# Tuning a nanobody against acylphosphatase

The target is an acylphosphatase from Actinomycetota: MSDERARRLTVHGRVQGVFFRASTRDQAERHGVRGWVANRPDGSVEAWLEGEAGAVAEVERWIRDGGPPDAAVDDVAGEDVDPAGHTRFEMRRG

Starting nanobody, numbered sequentially along the chain: QVQLVESGGGLVQPGGSLRLSCAASGFTSDIYFMAWFRQAPGKEREGVSWLRLDSDRTTYVDSVKDRFTISRHNANNTVYLQMNMLKPEDTAIYYCAASDLPDADFDDSEYNYWGQGTQVTVSS

All structures and binding outcomes here come from computation, not experiment.

## The CDR3 loop and its neighbors

The first mutant is Thr59Ile + Asp107Phe. Binder Thr59 grazes target Phe19 and Asp70, while binder Asp107 salt-bridges target Arg25 and rests on Met91. Predicted binding is about level, so the start remains the running best, which only a gain replaces. Ile59 packs against target Phe19, and Phe107 against Met91 and Arg92. This may offset losing the Arg25 bridge and binder Asp103's contacts with target Asn39.

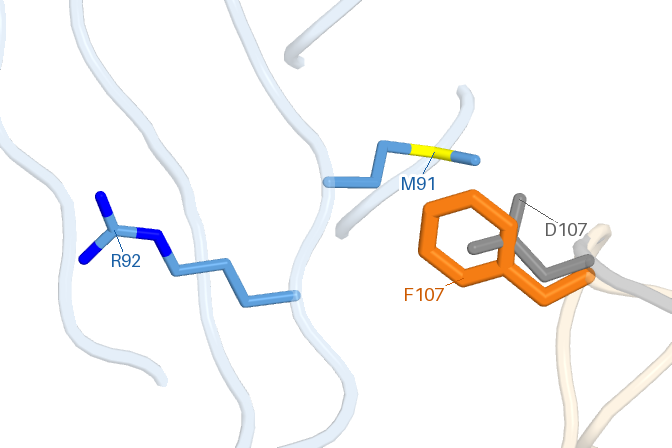
Asp107Phe near target Met91 and Arg92, with the old binder overlaid on the new pose (old side chain gray, new orange, target residues blue). The close-ups each come from a single predicted structure, whose polar contacts are dashed; a bond that most other predictions lack is treated as absent in the text.

Phe33Val + Glu110Asp changes a ring lying on target Gly17 and Phe19, and an acid bridging target Arg21 and Arg93 beside Met91. The result is a predicted loss, with no reliable pose. Both shorter side chains may struggle to reach their partners.

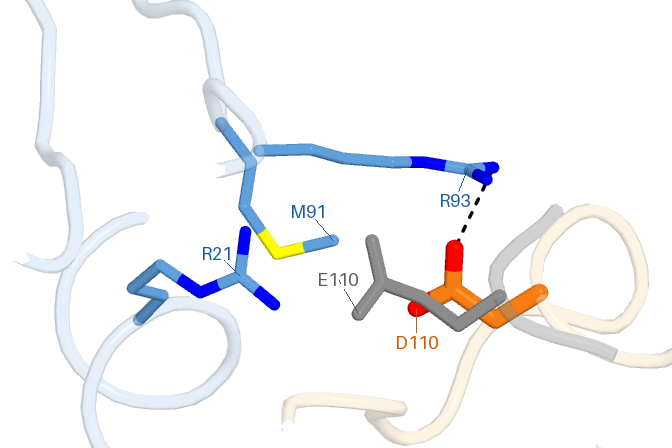
Glu110Asp beside target Arg21, Met91 and Arg93.

Phe106Ala removes a CDR3 ring that sits against target Phe19 and Ala22. It brings a large predicted gain and becomes the running best. Ala106 only brushes those residues and target Met91, so added contact does not explain it. Perhaps the ring crowds the loop against the target helix, and a methyl group lets it settle.

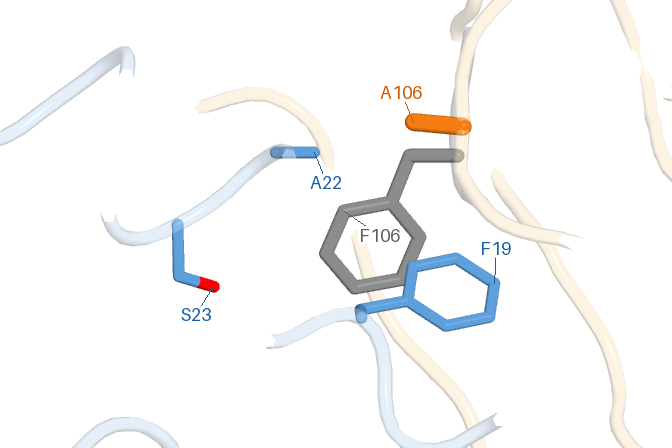
Phe106Ala beside target Phe19, Ala22 and Ser23.

Ala106Glu + Ser109Asp replaces that lightly touching alanine and a serine with no stable target contact. The pair is computed to be strongly unfavorable, and the complex cannot be modelled confidently. Glutamate may be too large here, or two more acids may repel their neighbors in an already acidic loop.

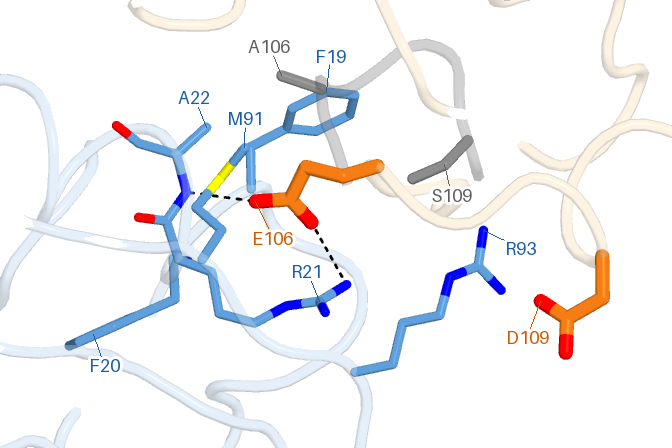
Ala106Glu + Ser109Asp with target Phe19 through Ala22, Met91 and Arg93.

Ser109Thr + Glu110Ser alters the same free serine and the glutamate bridging target Arg21 and Arg93. A large predicted loss follows. Thr109 adds a backbone hydrogen bond with target Arg93, but Ser110 hardly reaches either arginine, and binder Asp107 loses target Arg25. The missing charge pairs are the likeliest cause.

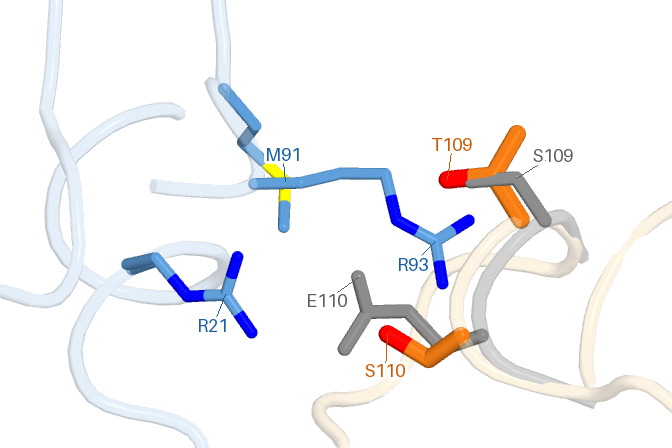
Ser109Thr + Glu110Ser near target Arg21, Met91 and Arg93.

## Charge pairs in CDR2 and CDR3

In Arg57Asp + Ala106Trp, the old CDR2 arginine salt-bridges target Asp70, and the alanine skims target Phe19, Ala22 and Met91. This mutant is computed to be highly unfavorable and lacks a dependable pose. Asp57 could repel target Asp70, and tryptophan could crowd the loop, but the effects cannot be separated.

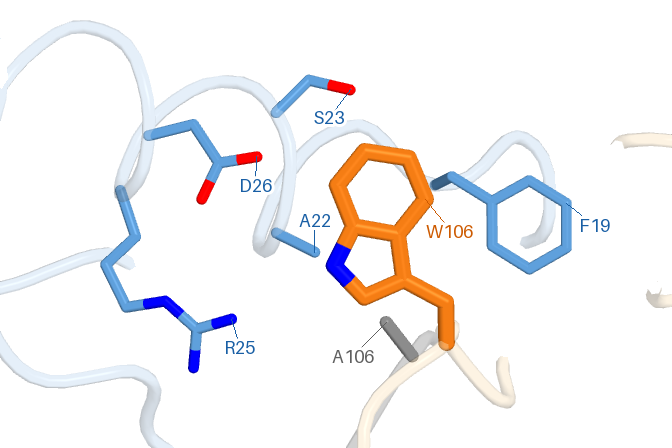
Ala106Trp among target Phe19, Ala22, Ser23, Arg25 and Asp26.

Arg57Pro + Asp105Leu changes the partner of target Asp70 along with a central CDR3 acid. Binder Asp105 salt-bridges target Arg21, hydrogen-bonds to the backbone of Arg21 and Ala22, and nestles against Phe19 and Met91. The predicted loss is large, and the binder's placement is uncertain. Leucine's side chain cannot make those polar bonds, and proline cannot form a salt bridge, so either swap may be costly.

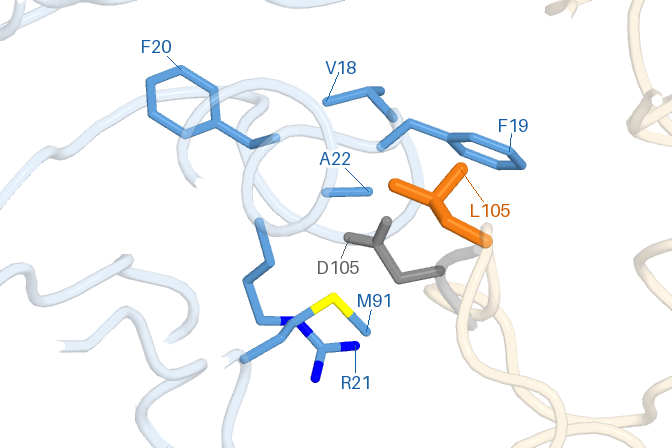
Asp105Leu overlaid on the earlier design's pose, with target Val18 through Ala22 and Met91.

Asp105Glu + Asp107Pro lengthens that backbone-binding acid and replaces the one paired with target Arg25. It comes out as a large predicted loss, without a trustworthy pose. An extra methylene may misplace the carboxylate, while proline removes a charge and could bend the loop.

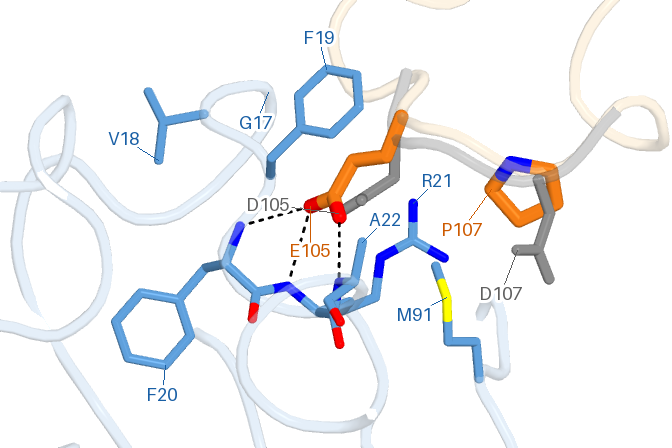
Asp105Glu + Asp107Pro with target Gly17 through Ala22 and Met91.

Asp105Glu + Glu110Gln changes both acids that pair with target Arg21, the second of which also bridges Arg93. The combination is computed to be very unfavorable, and no clear pose emerges. Glutamine keeps glutamate's length without its charge, so lost attraction, altered reach at position 105, or both could be responsible.

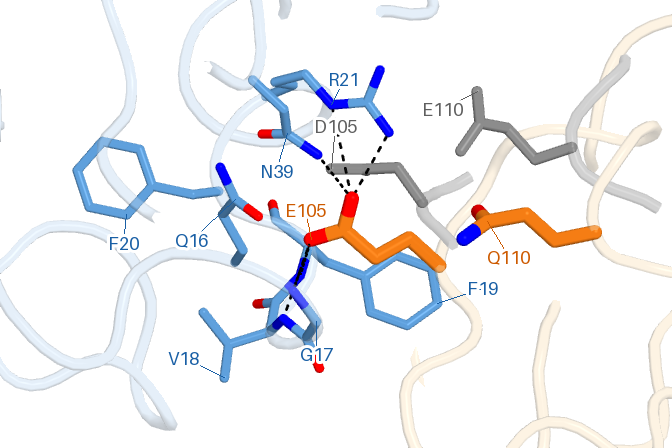
Asp105Glu + Glu110Gln with target Gln16 through Arg21 and Asn39.

Arg57Asn + Glu110Ser puts neutral polar groups where the binder bridges target Asp70, Arg21 and Arg93. The mutant shows a large predicted loss. Both new residues only graze those partners, and binder Asp107 again loses target Arg25. Polarity alone seems a poor substitute for long, charged side chains.

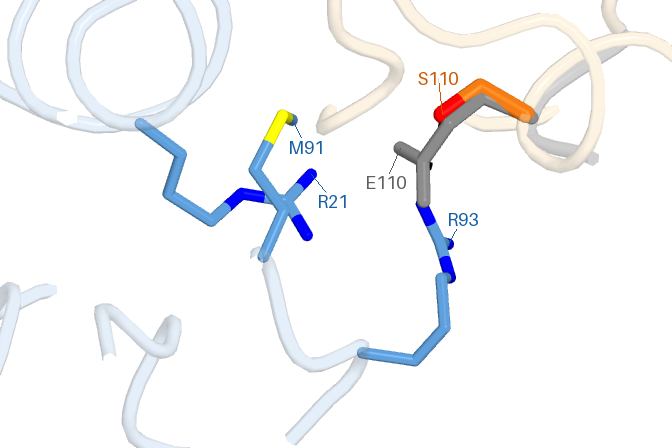
Glu110Ser facing target Arg21, Met91 and Arg93.

## The end of CDR3, near target Met91 and Arg93

Tyr111Glu replaces a ring that only just meets target Phe19. This single swap is computed to be strongly unfavorable, leaving no reliable pose. So faint a contact does not explain the result. The tyrosine may support the loop's own fold, or the added charge may disturb it.

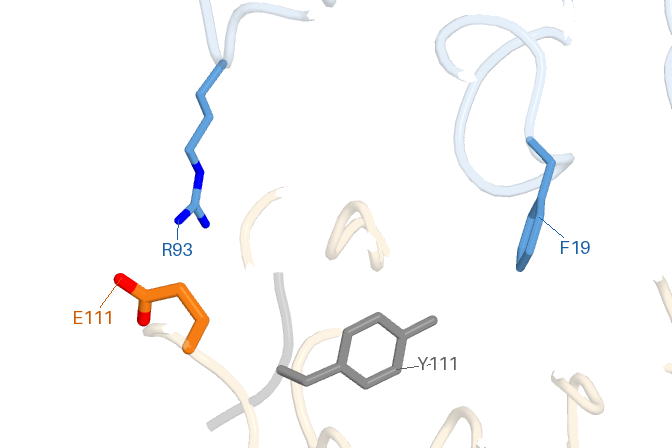
Tyr111Glu overlaid on the earlier design's pose, with target Phe19 and Arg93.

Glu110Asp + Tyr111Phe shortens the acid between target Arg21 and Arg93 and takes the hydroxyl off the ring near target Phe19. Together they give a large predicted loss. Asp110 keeps both bridges but stops packing against target Met91 and Arg93, Phe111 has no lasting contact, and the bridge to target Arg25 disappears. Even conservative swaps may shift this loop.

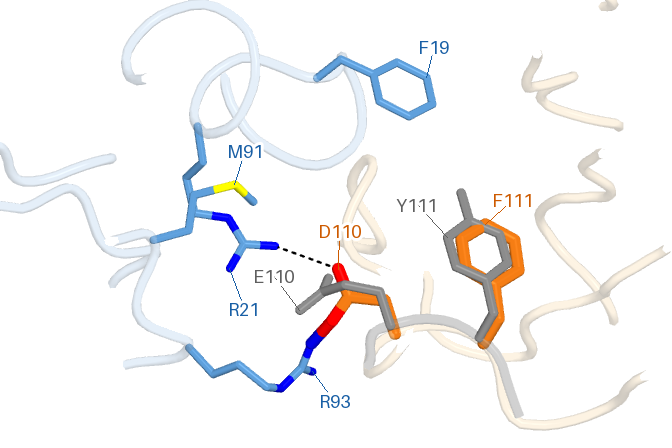
Glu110Asp + Tyr111Phe with target Phe19, Arg21, Met91 and Arg93.

Ser109Leu adds a hydrophobic side chain where serine has no regular target partner. Predicted binding is essentially unchanged, and the swap is not kept. Leucine finds no partner either, suggesting that bulk is tolerated here but earns nothing by itself.

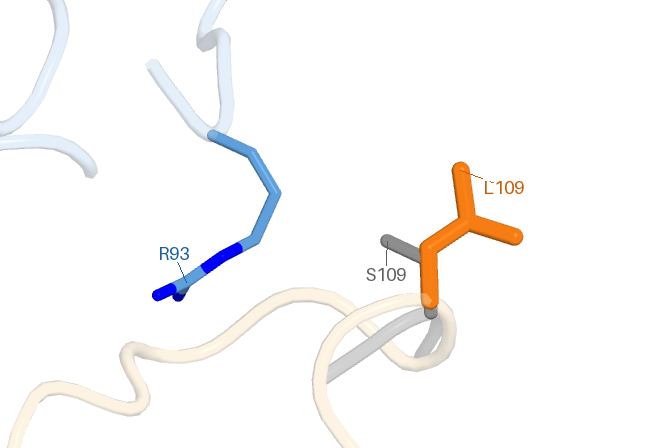
Ser109Leu near target Arg93.

Glu110Asp, now alone, trims the acid that bridges target Arg21 and Arg93 and leans on Met91. It is computed to be unfavorable. Both bridges survive, but the Met91 contact goes, as does binder Asp105's packing against target Ala22. Glutamate's length therefore appears to matter along with its charge.

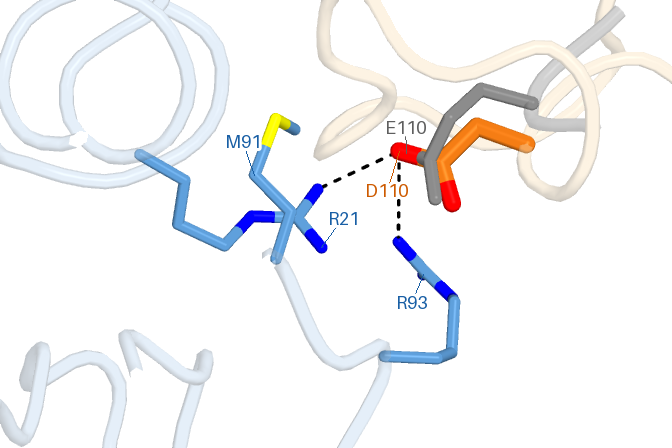
Glu110Asp with target Arg21, Met91 and Arg93.

Ser55Thr + Ser109Tyr changes two serines, in CDR2 and CDR3, neither in steady contact with the target. A predicted gain makes this the running best, with both swaps joining Ala106. Thr55 stays unengaged, whereas Tyr109 lies against target Met91 and hydrogen-bonds to its backbone. Tyrosine offers reach and a hydroxyl that leucine lacks, making it the likelier contributor, though it is not tested alone.

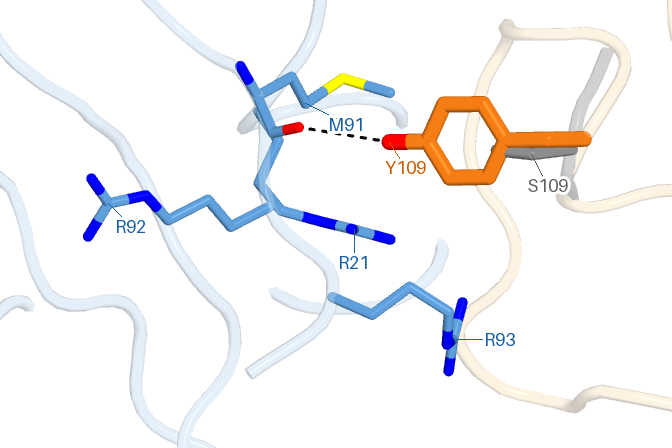
Ser109Tyr beside target Arg21, Met91, Arg92 and Arg93.

## The CDR2 edge and outlying positions

Ser29Gly + Thr59Pro replaces a CDR1 serine with no stable contact and a threonine that now rests on target Phe19. The pair is computed to be favorable, and both swaps enter the running best. Gly29 stays clear of the target, and Pro59 keeps the Phe19 contact. In the binder framework, Val61 now meets target Ala22, and Asp62 gains a backbone hydrogen bond with target Asp26. Proline may reposition this stretch, although a contribution from glycine cannot be excluded.

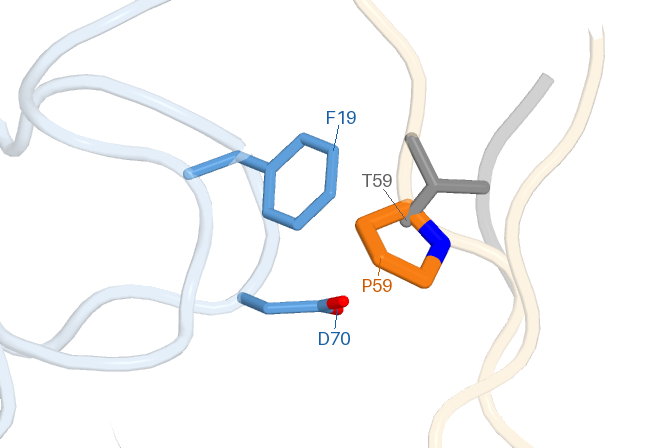
Thr59Pro near target Phe19 and Asp70.

Asn112Leu changes a CDR3 residue with no consistent target contact. The prediction hardly moves, so the running best stands. Leu112 is also unengaged, which probably explains the indifference, and binder Asp62's hydrogen bond with target Asp26 drops out at no evident cost.

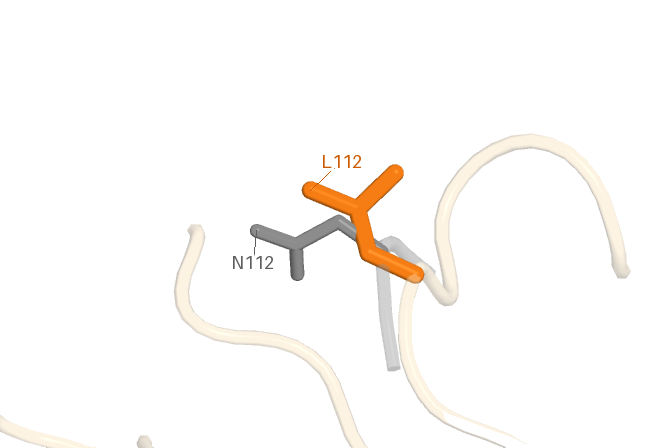
Asn112Leu, with no target residue close enough to draw.

## The whole interface

The best design carries Ser29Gly + Ser55Thr + Thr59Pro + Phe106Ala + Ser109Tyr, a large predicted gain over the start with a confidently modelled interface.

Its sequence: QVQLVESGGGLVQPGGSLRLSCAASGFTGDIYFMAWFRQAPGKEREGVSWLRLDTDRTPYVDSVKDRFTISRHNANNTVYLQMNMLKPEDTAIYYCAASDLPDADADDYEYNYWGQGTQVTVSS

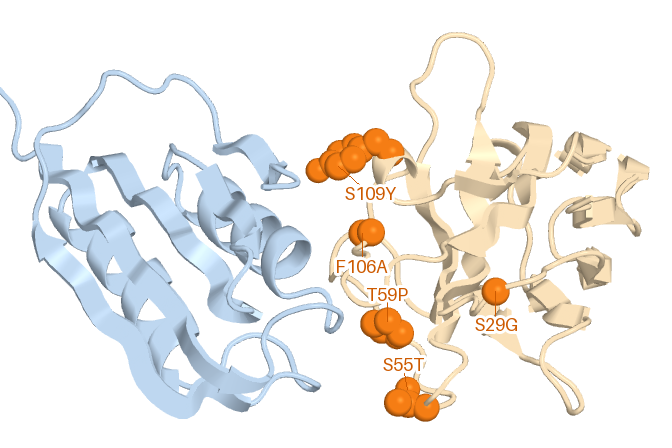
The final complex, with the target pale blue, the binder pale orange and side chains that differ from the start as orange spheres.

The predictions favor precisely placed CDR3 acids facing the target's arginines. Binder Asp103 pairs with target Arg93 and hydrogen-bonds to Asn39. Binder Asp105 holds target Arg21 and the adjacent helix backbone, and binder Asp107 pairs with target Arg25. Position 110 does best with glutamate spanning target Arg21 and Arg93. In CDR2, Arg57 supplies the positive partner for target Asp70.

Around target Phe19, the favored design packs binder Phe33, Trp50 and Pro59, with a small alanine at 106. It also places binder Tyr109 against target Met91 and retains its own Tyr111.

The predictions argue against bulk at 106, a shorter acid at 110 and an acid at 111. Mutants that replace Arg57 or Asp105, or neutralize Glu110, also fare poorly, though that evidence comes only from paired swaps.